The target is pyruvate kinase from Eubacteriales, possibly a single domain of it: MTGIIDRFEGEFCVVEMENGSMRDVRILDIPAGSKEGDVLIFKDNKIFLNKAETEKRKREIEELMKDMFQ

The starting nanobody, numbered sequentially rather than by an antibody scheme: QVQLQESGGGLVEAGGSLRLSCLGSGLFSSILQVGWFRQAPGKEREFVASINLRDGSTNYADSVKGRFTISRDNAKNTVYLQMSSLKPEDTAVYYCAGVTTRRRVVWGQGTQVTVSS

Predicted structure:
């Protein structure tokens, strides 16, 4: 199950899950250094950073900005 | 969720100046880049200026270089477009738009700028 970090609020981050629902996750339970827009994997009661998908989305965002703002 | 709202439009004589504001509410920290666009009746929307909110770099359409300046105030969640030496051909609805960390584009509702000769 995956989700995308939407924002940070106090000791929690809000994650948009695949089904569109928003889930509050303790910052202590996510990988250190996680930021808004990072893709998380929820597996076996643990939370991991999906590096490959996170970087793919970053590249897509950069392409969108170049196409839109030139 | 993030929302953008333009303000500062109006009627101004040729040669005059206006400052447009693009105020962000909600999760403004998720916006990576903001741009201004304009659309005159019956024409396609065109790019005017942009600012990258991470590094401050700017880009301008050739038609506005030297007359328009885009800037930001991150503390107020606001991006500005200072328009100077306005011409009748600058008449349009001006929109701000932002690209977010979630690969989404957020548009404001637009503000009318009318430059009379």
């Amino acid at each position: 199950m995956t989700g995308i970090i939407d924002r940070f609020e106090g000791e929690f981050c809000v994650v948009e899950m695949e089904n569109g629902s928003m889930r509050d996750v303790r910052i202590l339970d996510i990988p250190a250094g996680s930021k808004e827009g990072d893709v998380l994997i929820f597996k076996d009661n643990k939370i991991f950073l999906n590096k490959a998908e996170t970087e793919k989305r970053k590249r897509e965002i950069e392409e969108l900005m170049k196409d839109m703002f030139q | 969720q993030v929302q953008l709202q333009e303000s500062g439009g109006g009627l101004v004589e040729a040669g005059g100046s206006l400052r447009l504001s693009c105020l962000g509410s909600g999760l403004f920290s998720s916006i990576l880049q903001v741009g201004w666009f304009r659309q005159a009746p019956g024409k396609e929307r065109e790019f005017v200026a942009s600012i990258n909110l991470r590094d401050g770099s700017t880009n301008y359409a050739d038609s506005v270089k030297g007359r328009f300046t885009i800037s930001r105030d991150n503390a107020k969640n606001t991006v500005y477009l200072q328009m100077s030496s306005l011409k009748p051909e600058d008449t349009a609805v001006y929109y701000c738009a932002g690209v977010t960390t979630r690969r989404r584009v957020v548009w404001g509702q637009g503000t009318q700028v009318t430059v009379s000769s």

All structures and effects on binding here are a prediction model's presumably reasonable guesses, and none was measured.

Round 1 made two changes to the starting design, S29A in CDR1 and T100L in CDR3, and the variant was predicted to bind worse. The binder's Ser29 had only grazed the target's Glu36, and Thr100 had grazed Ile61. Both changes removed a hydroxyl, but the model could not place the variant reliably, and such faint contacts did not explain the loss. The starting design remained the running best.

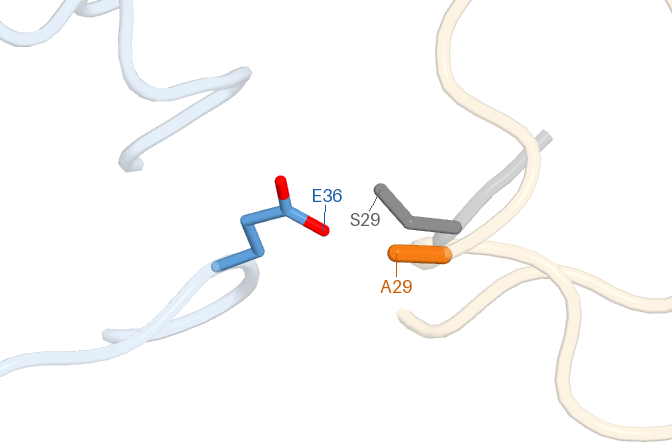
S29A near the target's Glu36, overlaid on the earlier pose, with the old side chain gray, the new one orange and target residues blue. Dashes in these pictures mark polar contacts in a single prediction; the text counts only contacts that most of the models share.

Round 2 paired S29N with L32F, both in CDR1, for a predicted loss. Ser29 had lain at the edge of the target's Glu36, and Leu32 had lightly brushed Ile61 and Met65 on a target helix. No dependable pose emerged. A rigid phenyl ring may have been awkward against that helix, though Asn29 could equally have been responsible. Neither change was kept.

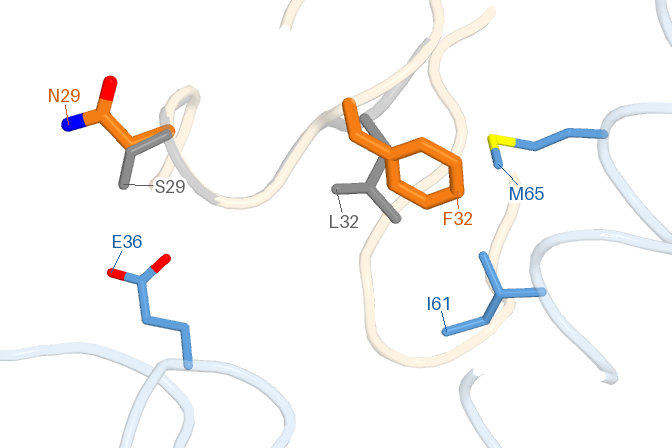
S29N and L32F overlaid on the earlier pose, with the target's Glu36, Ile61 and Met65.

Round 3 tested R103L in CDR3, which was computed to be unfavorable. The binder's Arg103 had rested against the target's Arg57, Glu60 and Ile61, forming a salt bridge with Glu60 while sitting close to the like charge of Arg57. Leucine removed both the attraction and the repulsion, and the pose became uncertain. The salt bridge may have been worth more than the repulsion cost in this design, so arginine stayed.

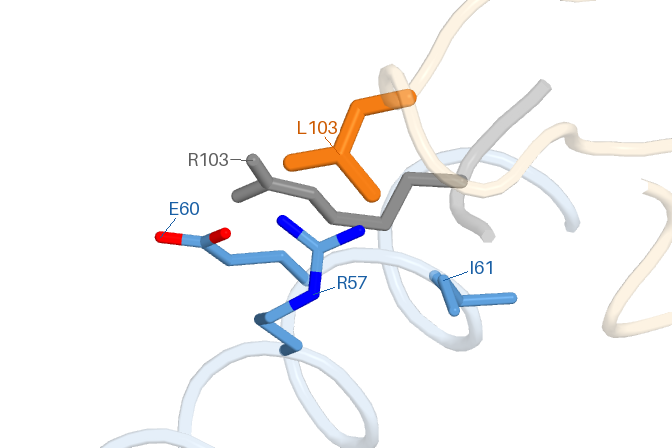
R103L with the target's Arg57, Glu60 and Ile61.

In round 4, T100D and T101V were made together in CDR3, and the modelled interaction got stronger. Thr101 had only skimmed the target's Glu36, Gly37 and Ile61, whereas Val101 settled against Glu36 and Gly37. Valine has nearly threonine's shape, with a methyl in place of the hydroxyl, which may have favored closer packing. Asp100 grazed Ile61 just as threonine had, and the binder's Arg103 stopped leaning on Arg57. The gain could not be assigned to either change alone, and both entered the running best.

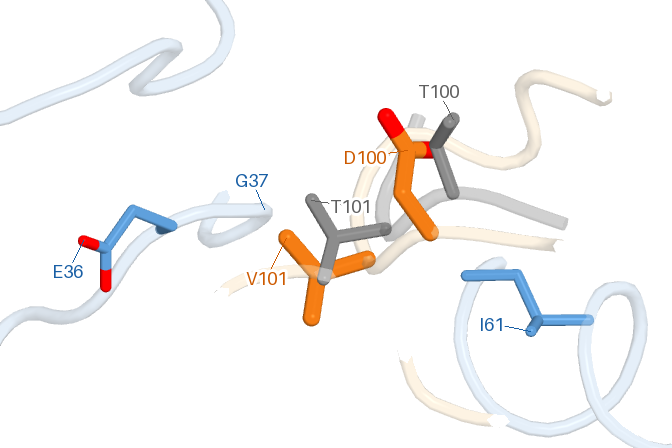
T100D and T101V with the target's Glu36, Gly37 and Ile61.

Round 5 combined L32A in CDR1 with R103T in CDR3, giving a large predicted loss. In the running best, Leu32 lay against the target's Met65, and Arg103 still touched Ile61 and paired with Glu60. Shortening both side chains probably gave up a hydrophobic contact and a salt bridge at once, although there was no trustworthy pose to confirm it. The pair was discarded.

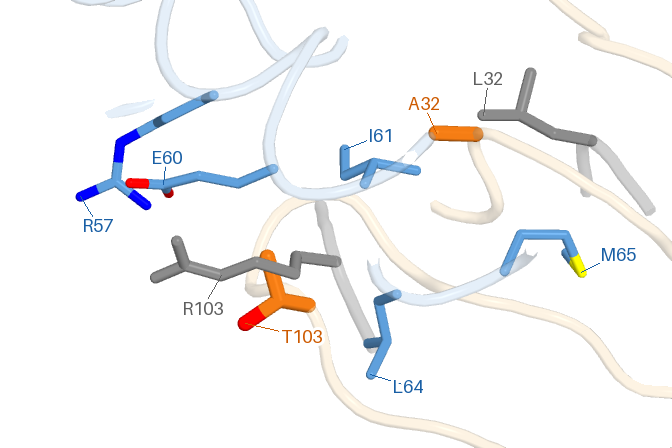
L32A and R103T with the target's Arg57, Glu60, Ile61, Leu64 and Met65.

Round 6 introduced G35M in CDR1 and V101M in CDR3. By the model, this variant was much less likely to bind, and it was dropped. Gly35 had been just within reach of the target's Phe69, while Val101 had fitted against Glu36 and Gly37. The complex could not be modelled with confidence. Either long methionine might have crowded a spot that suited a small residue.

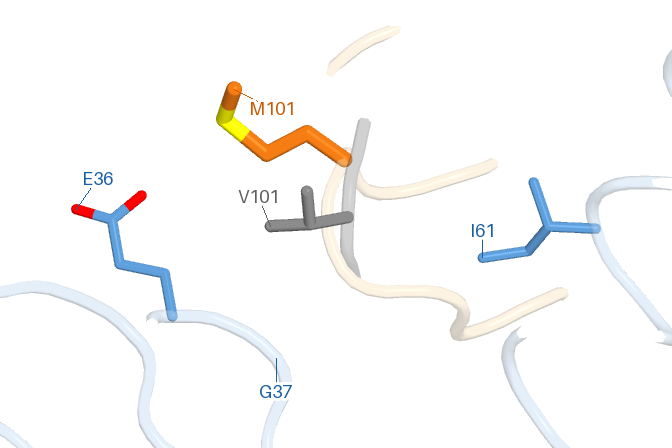
V101M with the target's Glu36, Gly37 and Ile61.

Round 7 brought L27V in CDR1 and V99L in CDR3, and the modelled interaction got weaker. Val27 kept leucine's contact with the target's Arg7, and Leu99 met the same Leu64, Met65 and Phe69 as valine had. Elsewhere, the hydrogen bond to the Phe69 backbone passed from the binder's Asn59 to its Ser50, and Arg103 regained contact with the target's Arg57. These shifts suggested a small repositioning but did not clearly account for the loss. The running best stood.

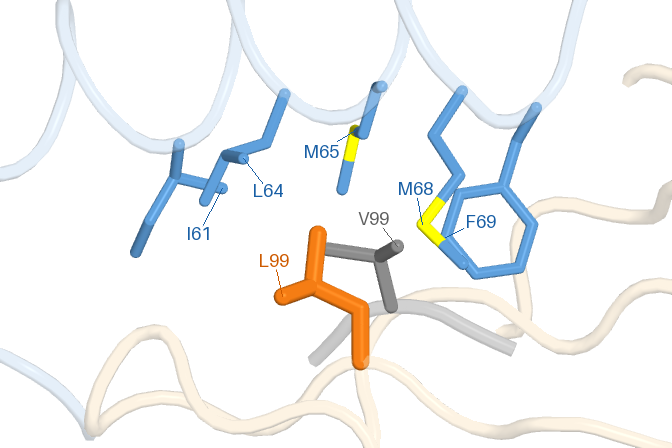
V99L with the target's Ile61, Leu64, Met65, Met68 and Phe69.

Round 8 joined Q33R in CDR1 to V101Y in CDR3, a pair computed to be strongly unfavorable. Gln33 had lain against the target's Met65 and Phe69, a nonpolar surface with little to offer a charge. Tyrosine put a large ring where valine had met Glu36 and Gly37. Either could have disrupted the fit, but the model found no convincing arrangement, and both were set aside.

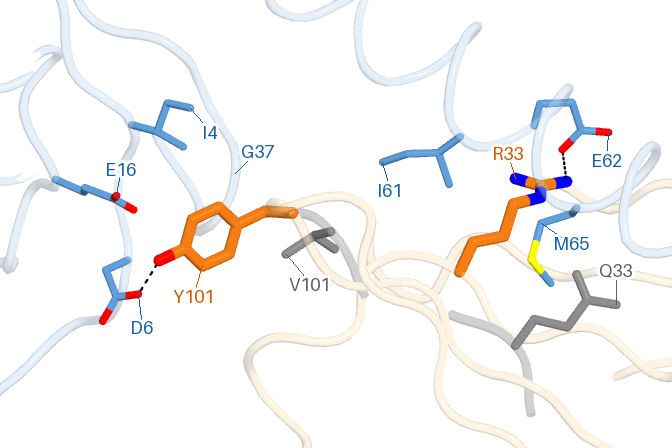
Q33R and V101Y amid target residues including Asp6, Glu16, Gly37, Ile61 and Met65.

Round 9 tried R103A alone, which was predicted to bind worse. Alanine gave up arginine's salt bridge with the target's Glu60 and only brushed Ile61 and Leu64. The neighboring binder residue, Arg102, also lost its salt bridge with Asp6. As with leucine and threonine at this position, relief from the repulsion by Arg57 apparently did not repay what was lost. The running best kept Arg103.

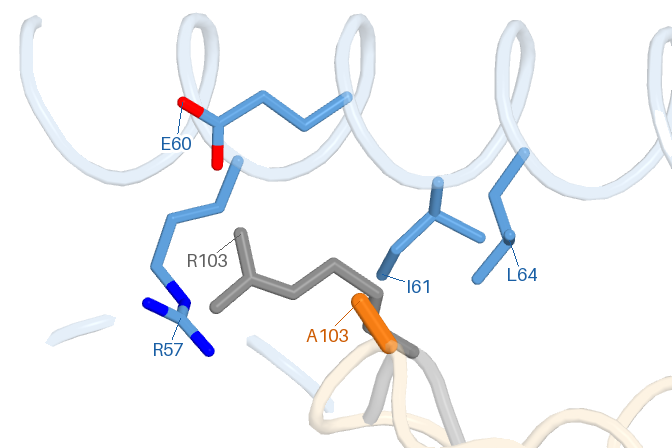
R103A with the target's Arg57, Glu60, Ile61 and Leu64.

Round 10 made R103A together with N52D in CDR2, for a predicted gain. Neither Asn52 nor Asp52 had a lasting contact with the target, but Ala103 now sat against Ile61. New salt bridges joined the binder's Arg54 to Glu62 and its Arg104 to Asp6. Val99 exchanged contact with Leu64 for Met68, and Arg102 lost a backbone hydrogen bond to Arg57.

Since R103A alone had been unfavorable in the same design, N52D made the difference, evidently indirectly. Its negative charge may have helped orient the nearby Arg54. Both changes were carried forward.

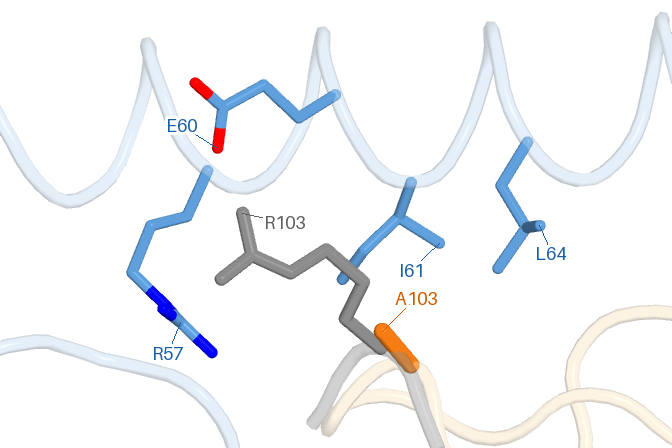
R103A, made here alongside N52D, with the target's Arg57, Glu60, Ile61 and Leu64.

With S50D in CDR2 and D100S in CDR3, round 11 produced a much weaker modelled interaction. Ser50 had sat against the target's Phe69, while Asp100 had made only glancing contact with Ile61. No reliable pose was found. Burying a carboxylate beside a phenyl ring is usually costly, but removing Asp100 may also have mattered. Neither change was retained.

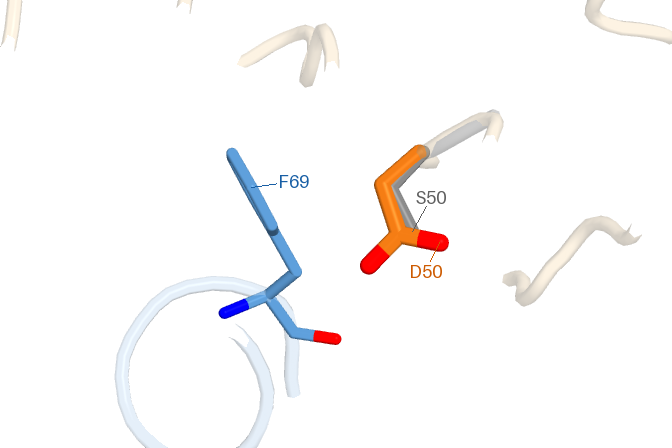
S50D overlaid on the earlier pose, beside the target's Phe69.

Round 12 made the single change S30T in CDR1, and the variant was more likely to bind, by the model. Ser30 had no consistent partner, whereas Thr30 rested against Glu36 in a target loop. Threonine keeps the hydroxyl and adds a methyl, which plausibly supplied the extra surface. The binder's Arg102 also no longer sat near the like charge of the target's Arg57. This became the running best.

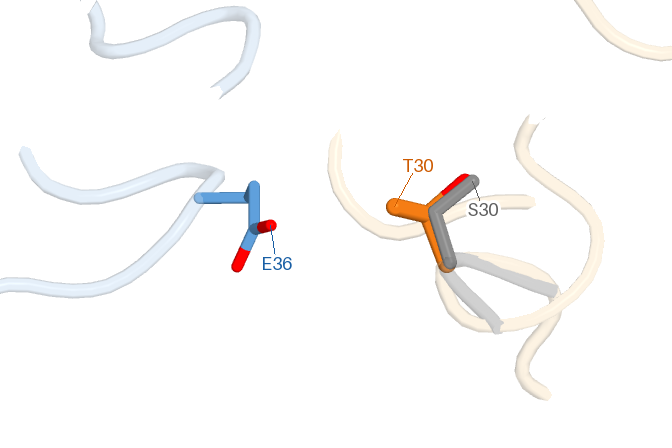
S30T beside the target's Glu36.

Round 13 tested V99W in CDR3, and the predicted loss was large. Val99 had nestled among the target's Met65, Met68 and Phe69, and with tryptophan the model could no longer settle on a pose. The indole was hydrophobic enough for this patch but probably too large, a reading consistent with the milder loss when leucine was tried here alongside L27V. Valine stayed.

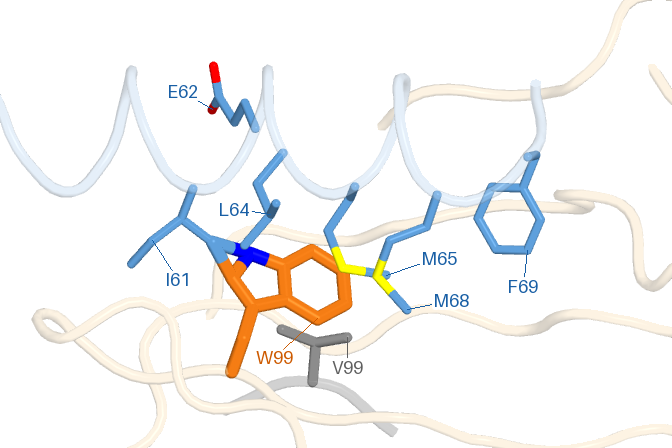
V99W among target residues including Leu64, Met65, Met68 and Phe69.

Round 14 combined Q33S in CDR1 with N59I in CDR2, and the variant was predicted to bind far worse. The shorter Ser33 still touched the target's Phe69 but no longer reached Met65. Isoleucine could not replace the hydrogen bond from Asn59 to the Phe69 backbone, and it merely grazed that residue. The binder's Thr30 also lost Glu36 and Val99 lost Phe69, while Arg102 gained contact with Glu16. The grip around Phe69 appeared to loosen, and the pair was rejected.

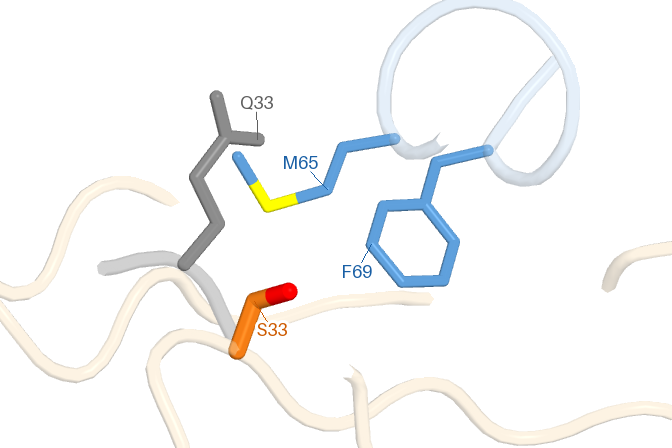
Q33S with the target's Met65 and Phe69.

In round 15, D100M in CDR3 was computed to be strongly unfavorable. Methionine, like aspartate, hardly touched the target's Ile61, so direct contacts did not explain the result. Nearby, the binder's Arg104 lost its salt bridge with Asp6, and Arg102 left Ile4 while gaining contact with Asp6 and a backbone hydrogen bond to Arg57. Asp100 may have helped arrange this arginine-rich loop, which would also fit the losses in variants carrying leucine or serine there. It was kept.

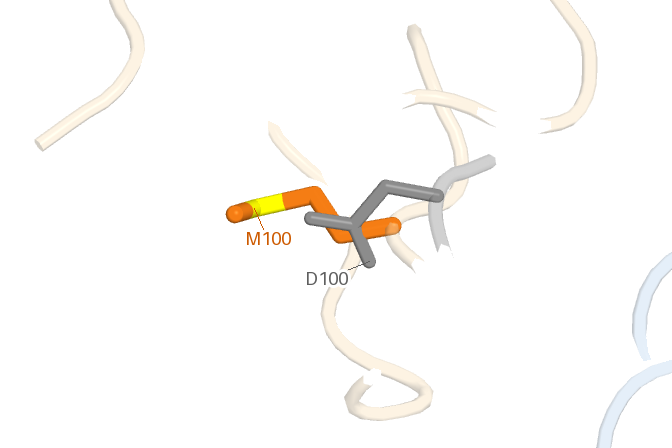
D100M, with no target residue close enough to be drawn.

Round 16 paired L32F in CDR1 with S50E in CDR2, and the modelled interaction got far weaker. Leu32 had rested on the target's Met65 and Ser50 on Phe69, but the variant could not be placed with any certainty. It repeated two features of earlier unfavorable pairs, a ring at position 32 and an acid at position 50. Both were plausible liabilities, though neither was tested alone. The running best was unchanged.

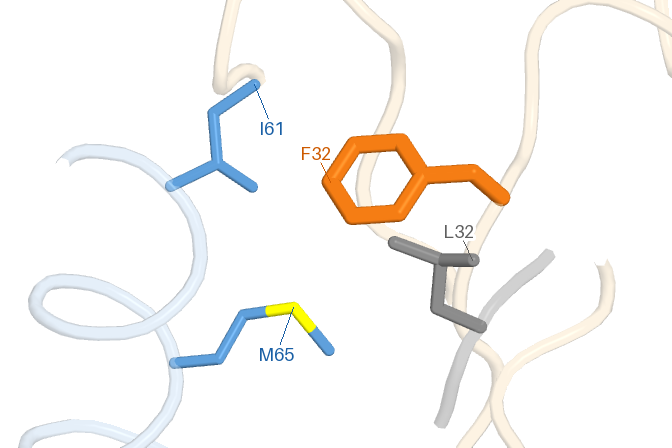
L32F with the target's Ile61 and Met65.

The best design overall came from round 12 and carried S30T, N52D, T100D, T101V and R103A. It was predicted to bind far better than the start, with moderate confidence in the modelled interface.

Its sequence: QVQLQESGGGLVEAGGSLRLSCLGSGLFSTILQVGWFRQAPGKEREFVASIDLRDGSTNYADSVKGRFTISRDNAKNTVYLQMSSLKPEDTAVYYCAGVDVRARVVWGQGTQVTVSS

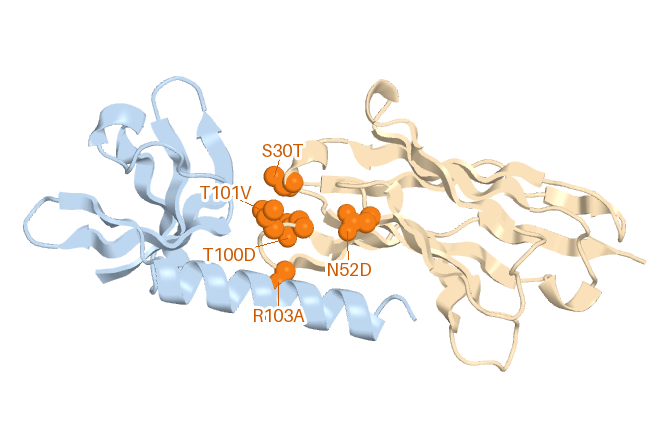
The whole final complex, with the target pale blue, the binder pale orange and side chains that differ from the start as orange spheres.

The predictions favored close, uncharged packing around the target's Met65, Met68 and Phe69. The binder supplied it through Leu32, Gln33, a small Ser50, a compact Val99, Val105 and the aromatic framework residues Phe37, Phe47 and Trp107, with Asn59 hydrogen bonding to the Phe69 backbone. At the edges, Leu27 met the target's Arg7, and the small branched Thr30 and Val101 suited Glu36.

The target's acidic residues favored arginine partners: the binder's Arg102 for Asp6 and Glu16, Arg104 for Asp6, and Arg54 for Glu62. Aspartates at binder positions 52 and 100 appeared to help indirectly, and alanine at 103, against the target's Ile61, was favorable only together with Asp52.

The clearest things to avoid, by the model, were tryptophan at binder position 99, methionine at 100 and removing Arg103 on its own. Paired changes also argued, less firmly, against bulk at 35 or 101, charge at 33 or 50, replacing Leu32, shortening Gln33 and giving up the hydrogen bond from Asn59.